Target, the phosphatase NudJ from Gammaproteobacteria: MSKKNGQPHLTVAAIVQKDNHFLMVKEIQDGIEVLNQPAGHVENNESLTSAVIRETLEESGWLVEPKGVLGFYTLTPHPEADTYHRICIVCDAIEQTSKELDLDIIESMWVHENEIEKHALRSPLVKKCIDDFLSSQKRNASLIPLNVICNDYL

Starting design, an 88-residue minibinder: MNEKRVAEIFFSALELLLKRIDEGKIKEPDDIAKVLRQLAKELHDAGASNEYIFILTNQMIDILLKYAENNPEVKEIIDRVLKRGIFV

The predicted pose of the binder on its target:
Amino acid sequence: MSKKNGQPHLTVAAIVQKDNHFLMVKEIQDGIEVLNQPAGHVENNESLTSAVIRETLEESGWLVEPKGVLGFYTLTPHPEADTYHRICIVCDAIEQTSKELDLDIIESMWVHENEIEKHALRSPLVKKCIDDFLSSQKRNASLIPLNVICNDYL
Amino acid sequence: MNEKRVAEIFFSALELLLKRIDEGKIKEPDDIAKVLRQLAKELHDAGASNEYIFILTNQMIDILLKYAENNPEVKEIIDRVLKRGIFV
Repeated sequence: MSKKNGQPHLTVAAIVQKDNHFLMVKEIQDGIEVLNQPAGHVENNESLTSAVIRETLEESGWLVEPKGVLGFYTLTPHPEADTYHRICIVCDAIEQTSKELDLDIIESMWVHENEIEKHALRSPLVKKCIDDFLSSQKRNASLIPLNVICNDYL
Repeated sequence: MNEKRVAEIFFSALELLLKRIDEGKIKEPDDIAKVLRQLAKELHDAGASNEYIFILTNQMIDILLKYAENNPEVKEIIDRVLKRGIFV
């Protein structure tokens, strides 16, 4: 815990599957397109499920319903960098809204599970989360139920 | 994966960054971060896995930190690049 100047980051990411495809967002990072799940920081006064709904809507235009937690993922991308906690929440796609997204060149796309690696990915967690989800499906494993998330004092 | 091409890409980016450090041209985080992201993209285009790209990018950062160990201005800039969360 005595990392020099960093603070941990709390983030969420949406795992949204439809017909062997995953909802992904193509982002621009330092001038280069990379693929990620809809994802971002949890804000003050915001529950984890509200955060994943908000990020998915903002980045992809899709309204989603959280169904369960896939897992809790931790990445310190370099020993001198901040640690990121990424909570991957499995969601069902409800509908794509007609809301126009900002033209900052974030586009959403449905990517077949076999095509994910053909894209440059934002981080190693992008593939890891999808692989874990597919493994969980193959085993018929249950998700962590949302009721483990207590919002009583939000 | 084209291993020869991957090595060429890695060392080309390394040579570029070391030269910029030597010439005093590293003044802000973008002077490093954009090269690192371009490196990651070119490695991917050459067939490197995303996991391997993560490993190679961290090796690049480690080399830069060692090279700049007695250059506090550049070291501070590298620290700011790492604080950006460019691979998370």

The site spans three neighbouring stretches of the target: Q29 to V34, L75 to Y84, and E117 to K127. In the starting design, binder helix 2 lays R37 and K41 against target I32 and H44 against target K118 to A120. On helix 3, N50 hydrogen-bonds around target E117 to L121, F54 rests on target L75, P77 and P124, and N58, I61 and D62 surround target H78. On helix 4, K83 and R84 form salt bridges with target D82 and D30, respectively.

All structures are computed, and every effect on binding comes from a calculated assessment of the interface rather than an experiment. Mutations are always in the binder, and each round is compared with the current lead, initially the starting design.

## Round 1

R37->Q + L65->M leaves predicted binding essentially unchanged. Glutamine lies against target Q29, D30 and I32 as arginine does, suggesting that this contact does not require a positive charge. Methionine settles onto target H78 and E80, which leucine only grazes, with no net benefit to the pair. The starting design remains the current lead.

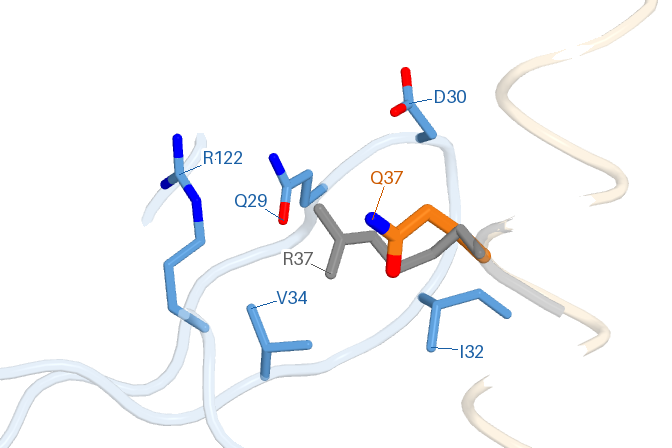
R37->Q beside target Q29, D30, I32, V34 and R122, with the old side chain in gray, the new one in orange and target residues in blue. Each close-up shows one of several predicted models, with close polar atoms joined by dashes; some don't hold up in repeat predictions, and the text doesn't count them.

## Round 2

K34->H + D62->S gives a predicted gain. On helix 2, lysine hardly reaches target D30, whereas histidine hydrogen-bonds to its backbone and rests against target G31 and I32. On helix 3, serine preserves aspartate's hydrogen bond to target H78 while removing a negative charge, which may help near the acidic target E80. Binder R37 also gains a hydrogen bond to the backbone of target R122, although N50 loses its hold on target L121. The credit cannot be divided between the mutations, and both are carried forward.

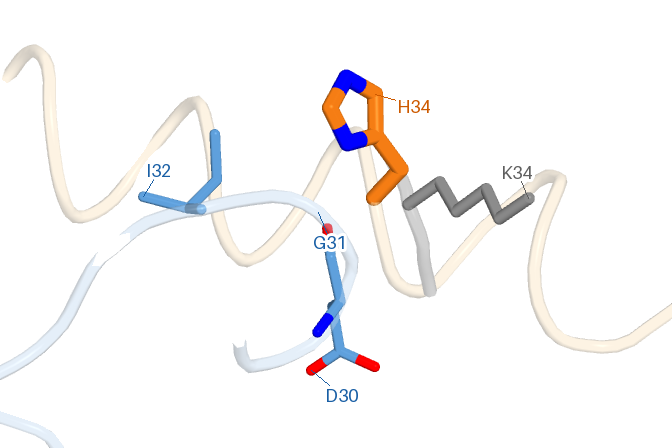
K34->H with target D30, G31 and I32.

## Round 3

H34->F + L65->F is a poorer predicted binder. Phenylalanine at 34 keeps a ring but cannot hydrogen-bond through it: the link to the target D30 backbone disappears, as does contact with target G31 and I32. Binder R37 also loses its bond to target R122. Phenylalanine at 65 adds target H78 to the existing E80 contact, but this apparently does not offset the weakened helix 2 contacts. Neither mutation is kept.

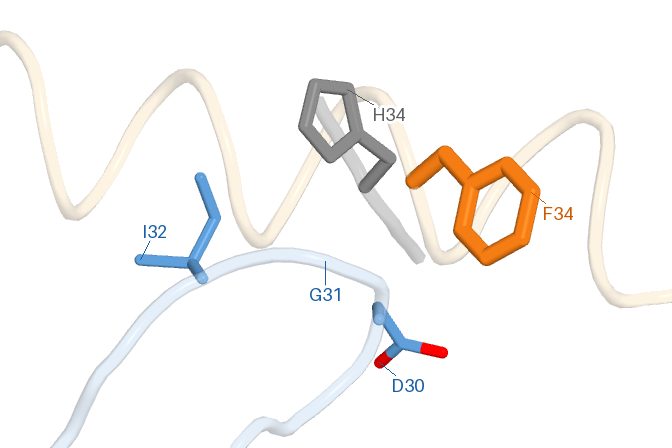
H34->F with target D30, G31 and I32.

## Round 4

H44->W + L65->W produces a large predicted loss. Tryptophan at 44 covers target K118 in addition to H119 and A120, while tryptophan at 65 touches target E80, as leucine does. Further along helix 2, however, H34 loses its hydrogen bond to target D30. The bulky rings may shift the binder enough to spoil contacts elsewhere, and the variant is discarded.

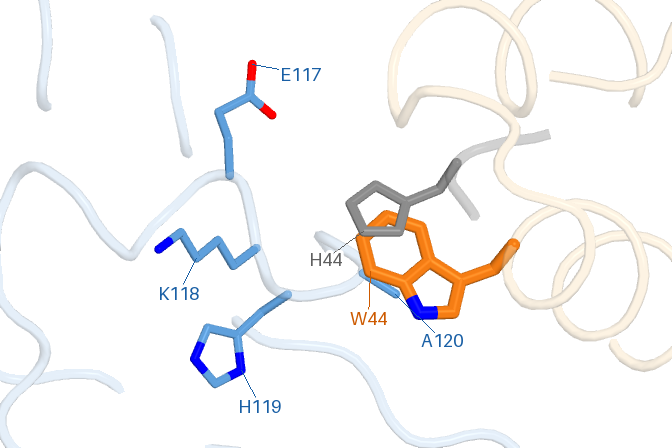
H44->W with target E117, K118, H119 and A120.

## Round 5

Q38->S + F87->E ranks far lower, and no reliable complex is predicted. In the current lead, binder Q38 only brushes target I32, and F87, in the terminal loop, lies loosely near target L75 and R122 to P124. Such light contacts do not explain so large an effect, though placing a charge near leucine and proline could be costly. The current lead stands.

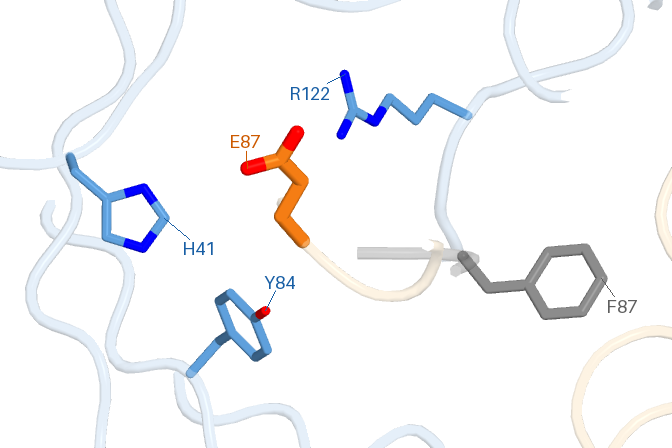
F87->E, laid onto the earlier design's pose, with target H41, Y84 and R122.

## Round 6

N58->S + F87->L is predicted to diminish binding. Serine retains the hydrogen bond from helix 3 to the backbone of target P77, but the shorter side chain no longer lies against target H78. Leucine at 87 remains as peripheral as phenylalanine. The missing H78 contact is a plausible cause, suggesting that asparagine supplies useful shape as well as a polar group. The pair is not adopted.

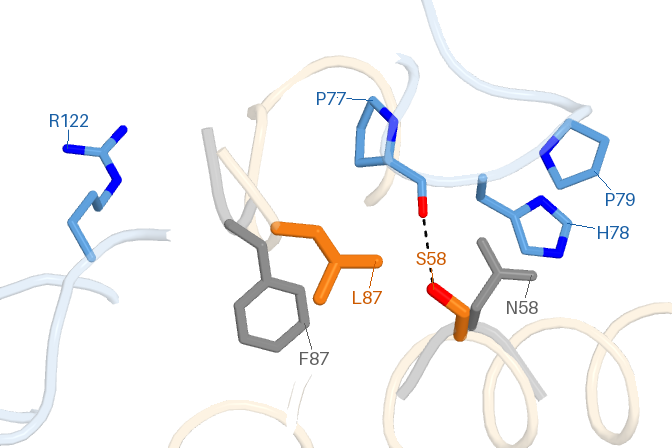
F87->L and N58->S with target P77, H78, P79 and R122.

## Round 7

R37->K + L82->V causes a steep predicted loss, with no dependable binding pose. In the current lead, R37 lies across target Q29, D30 and I32, forms a salt bridge with D30 and hydrogen-bonds to the R122 backbone. Lysine keeps the charge but lacks arginine's broad, flat head. Valine on helix 4 may be too short to reach target E80 and A81 as L82 does. Either could be responsible, and both are dropped.

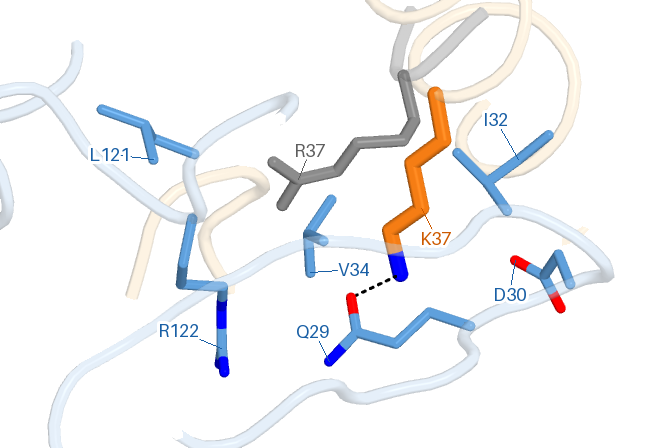
R37->K with target Q29, D30, I32, V34, L121 and R122.

## Round 8

R37->M + F87->W ranks about level with the current lead. Methionine keeps the contact with target Q29, D30 and I32 but gives up arginine's salt bridge and hydrogen bond. Tryptophan rests on target P77, and its backbone hydrogen-bonds to target S123. Binder H44 and N50 gain hydrogen bonds to the target backbone, while H34 and F54 lose some packing. These changes may cancel, so neither mutation is shown to be neutral alone, and neither is kept.

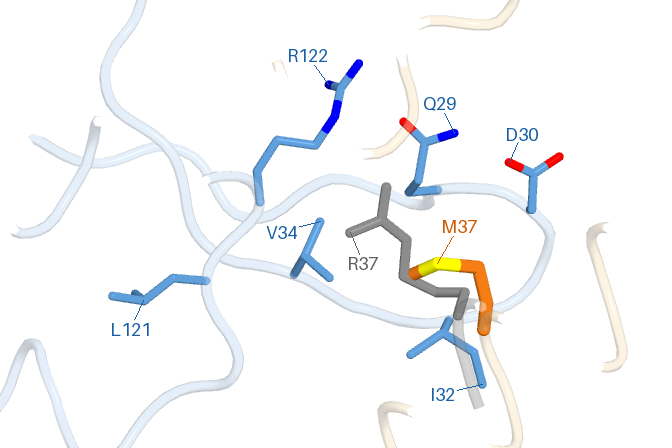
R37->M with target Q29, D30, I32, V34, L121 and R122.

## Round 9

H34->Y + N58->L is a much poorer predicted binder, and its placement on the target is uncertain. Both mutations replace residues that hydrogen-bond to the target backbone, H34 at D30 and N58 at P77. Leucine's side chain cannot make such a bond, and tyrosine's hydroxyl sits farther out than histidine's nitrogens. Disturbing both anchors at once may account for the result. The current lead is retained.

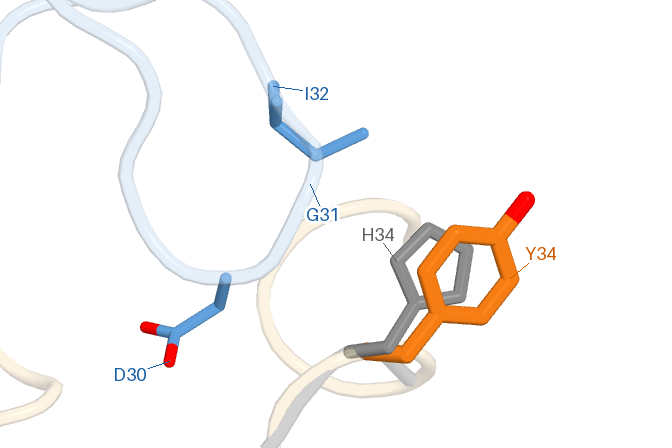
H34->Y, laid onto the earlier design's pose, with target D30, G31 and I32.

## Round 10

With I61->R + F87->Y, the design ranks far lower and yields no trustworthy complex. Binder I61 provides a compact nonpolar surface for the ring of target H78, a role that a long, charged arginine may fill badly. Tyrosine adds a hydroxyl at the loosely engaged position 87. Their separate effects are unknown, and the variant is set aside.

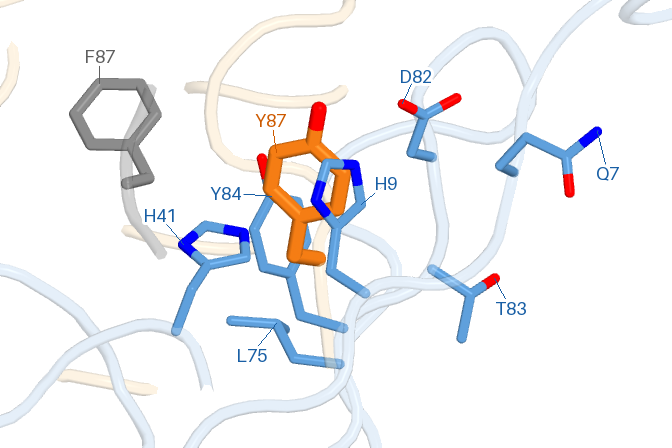
F87->Y, laid onto the earlier design's pose, with target Q7, H9, H41, L75, D82, T83 and Y84.

## Round 11

R37->H + F87->I is predicted to diminish binding sharply. Histidine still lies against target Q29, D30 and I32, and it hydrogen-bonds to D30 and the Q29 backbone, but the salt bridge and the link to target R122 are gone. Binder H34 slips off target G31 and I32, and isoleucine at 87 makes only glancing contact. Round 8 absorbs similar losses, so the contacts do not fully explain this drop. Both mutations are rejected.

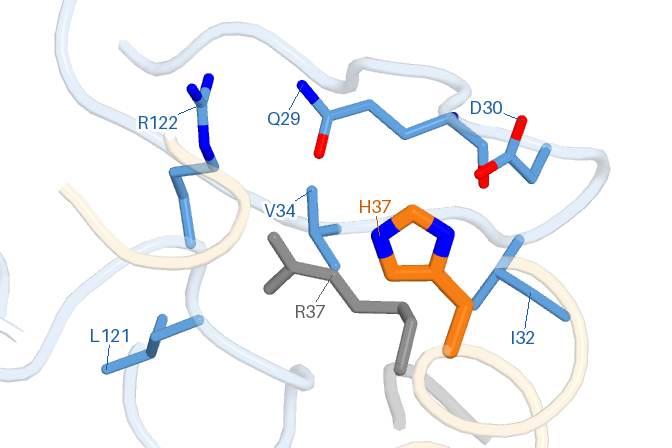
R37->H with target Q29, D30, I32, V34, L121 and R122.

## Round 12

A large predicted loss follows H34->N + H44->Y, leaving no convincing pose. Asparagine can donate a hydrogen bond but lacks the ring that H34 sets against target G31 and I32. Tyrosine, like tryptophan in round 4, is larger than H44 and may fit poorly against target H119 and A120, though neither replacement is tested alone. Both histidines stay.

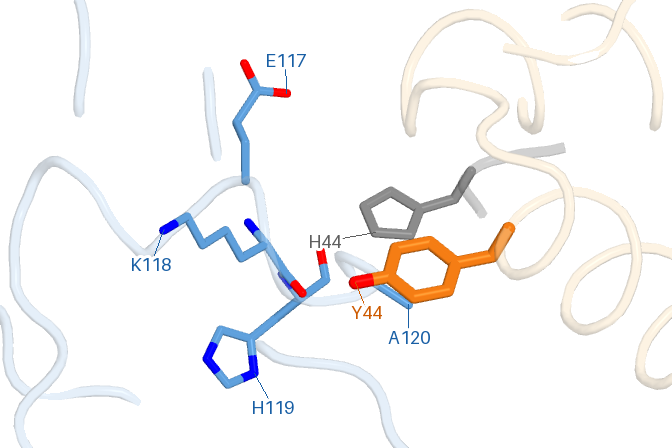
H44->Y with target E117, K118, H119 and A120.

## Round 13

K41->E + F87->R ranks much lower, with no well-defined complex. In the current lead, K41 rests on target I32. Glutamate shortens that side chain and reverses its charge near an acidic stretch of the target, while arginine at 87 brings a positive charge toward target R122. Repulsion at either position is possible, and the pair is not carried forward.

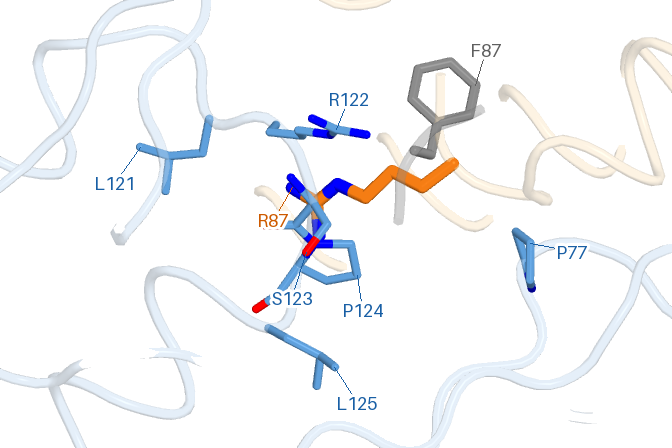
F87->R, laid onto the earlier design's pose, with target P77 and L121 to L125.

## Round 14

S62->A + L65->Y makes a far poorer predicted binder that cannot be placed reliably. Alanine removes the hydroxyl that hydrogen-bonds to target H78, a bond that both aspartate and serine supply. Tyrosine puts a large ring where leucine meets target E80. The lost bond and the added bulk may both contribute, and the current lead is unchanged.

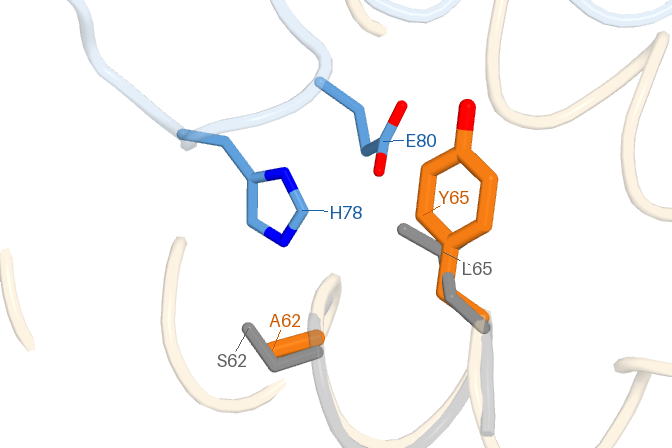
L65->Y and S62->A with target H78 and E80.

## Round 15

A33->G + N50->V is predicted to boost binding. In the current lead, N50 on helix 3 only skims target E117, L121 and K127. Valine nestles against L121, P124 and K127, a patch whose nonpolar surfaces, including the lysine's carbon chain, probably suit it better than an amide. Glycine at 33 gives up most of alanine's contact with target D30. Binder R37 loses its salt bridge with D30 but gains a hydrogen bond to target Q29 and contact with V34, and H44 bonds to the target K118 backbone. Valine is the more obvious contributor, although glycine may help helix 2 resettle. Both mutations enter the current lead.

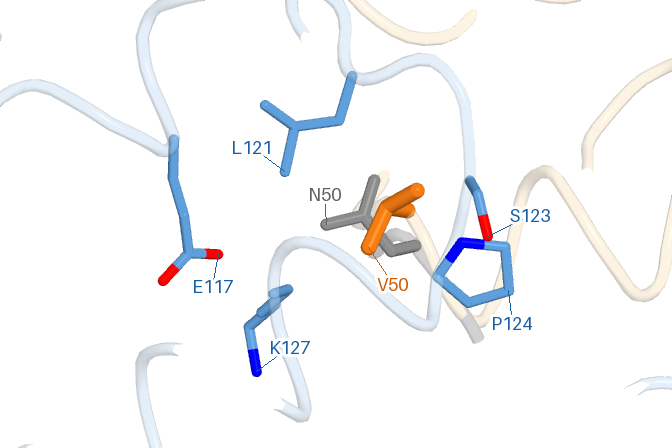
N50->V with target E117, L121, S123, P124 and K127.

## Round 16

V50->T + I61->T brings a large predicted loss. Threonine has nearly valine's shape, with a hydroxyl replacing one methyl group. At 50 it keeps target P124 and K127 but loses L121, and neighbouring binder E51 no longer rests on K127. At 61 it still touches target H78, with less nonpolar surface than isoleucine. The result suggests that one or both positions need a hydrophobic side chain, and the variant is discarded.

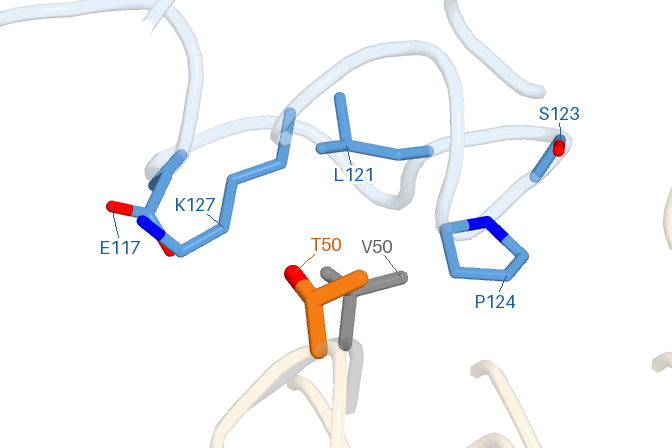
V50->T with target E117, L121, S123, P124 and K127.

## Round 17

R37->I + K83->V ranks far below the current lead and gives no credible pose. Isoleucine cannot make R37's hydrogen bonds to target Q29 and R122, and its short, branched shape may cover target I32 and V34 less well. Valine removes the salt bridge from helix 4 to target D82. Either change could be decisive, and neither is kept.

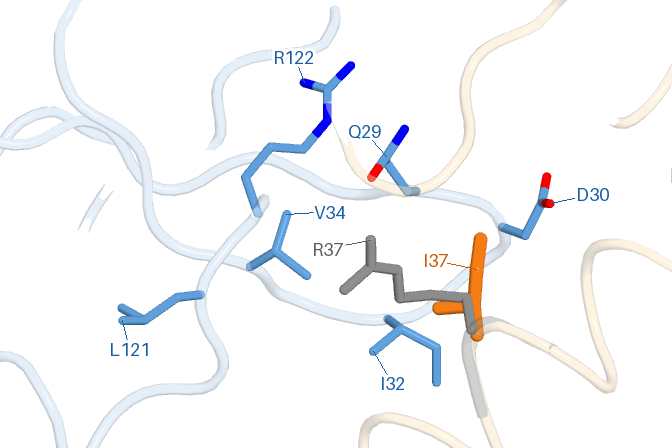
R37->I with target Q29, D30, I32, V34, L121 and R122.

## The final design

The best design is that of round 15, which carries A33->G + K34->H + N50->V + D62->S. It ranks far higher than the starting design, and its interface is predicted with confidence.

Final sequence: MNEKRVAEIFFSALELLLKRIDEGKIKEPDDIGHVLRQLAKELHDAGASVEYIFILTNQMISILLKYAENNPEVKEIIDRVLKRGIFV

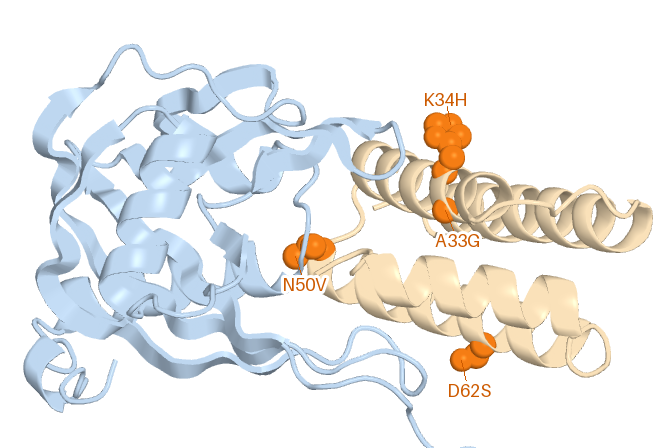
The whole final complex, with the target in pale blue, the binder in pale orange and the side chains that differ from the start as orange spheres.

## What the target wants

Because every round changes two residues, preferences at single positions are inferences. Against target Q29 to V34, the predictions favor histidine at binder position 34, combining a backbone hydrogen bond with a compact ring, and an extended side chain at 37. Arginine serves there, and variants with glutamine or methionine hold level, whereas those with lysine, histidine or isoleucine do not, so charge alone seems insufficient.

Around target H78, they favor N58 for its shape and its bond to the P77 backbone, nonpolar I61, and a small hydrogen-bonding residue such as serine at 62. The target's hydrophobic surface at L75, P77, L121 and P124 is best met by binder V50, F54 and V88, with H44 against target K118 to A120. At the edges, binder E51, K83 and R84 pair with target K127, D82 and D30, respectively.

The predictions argue against larger aromatic rings at binder positions 34, 44 and 65, polar residues at 50 and 61, charges at 87, an acid at 41, and removing the hydrogen-bonding groups at 58 and 62.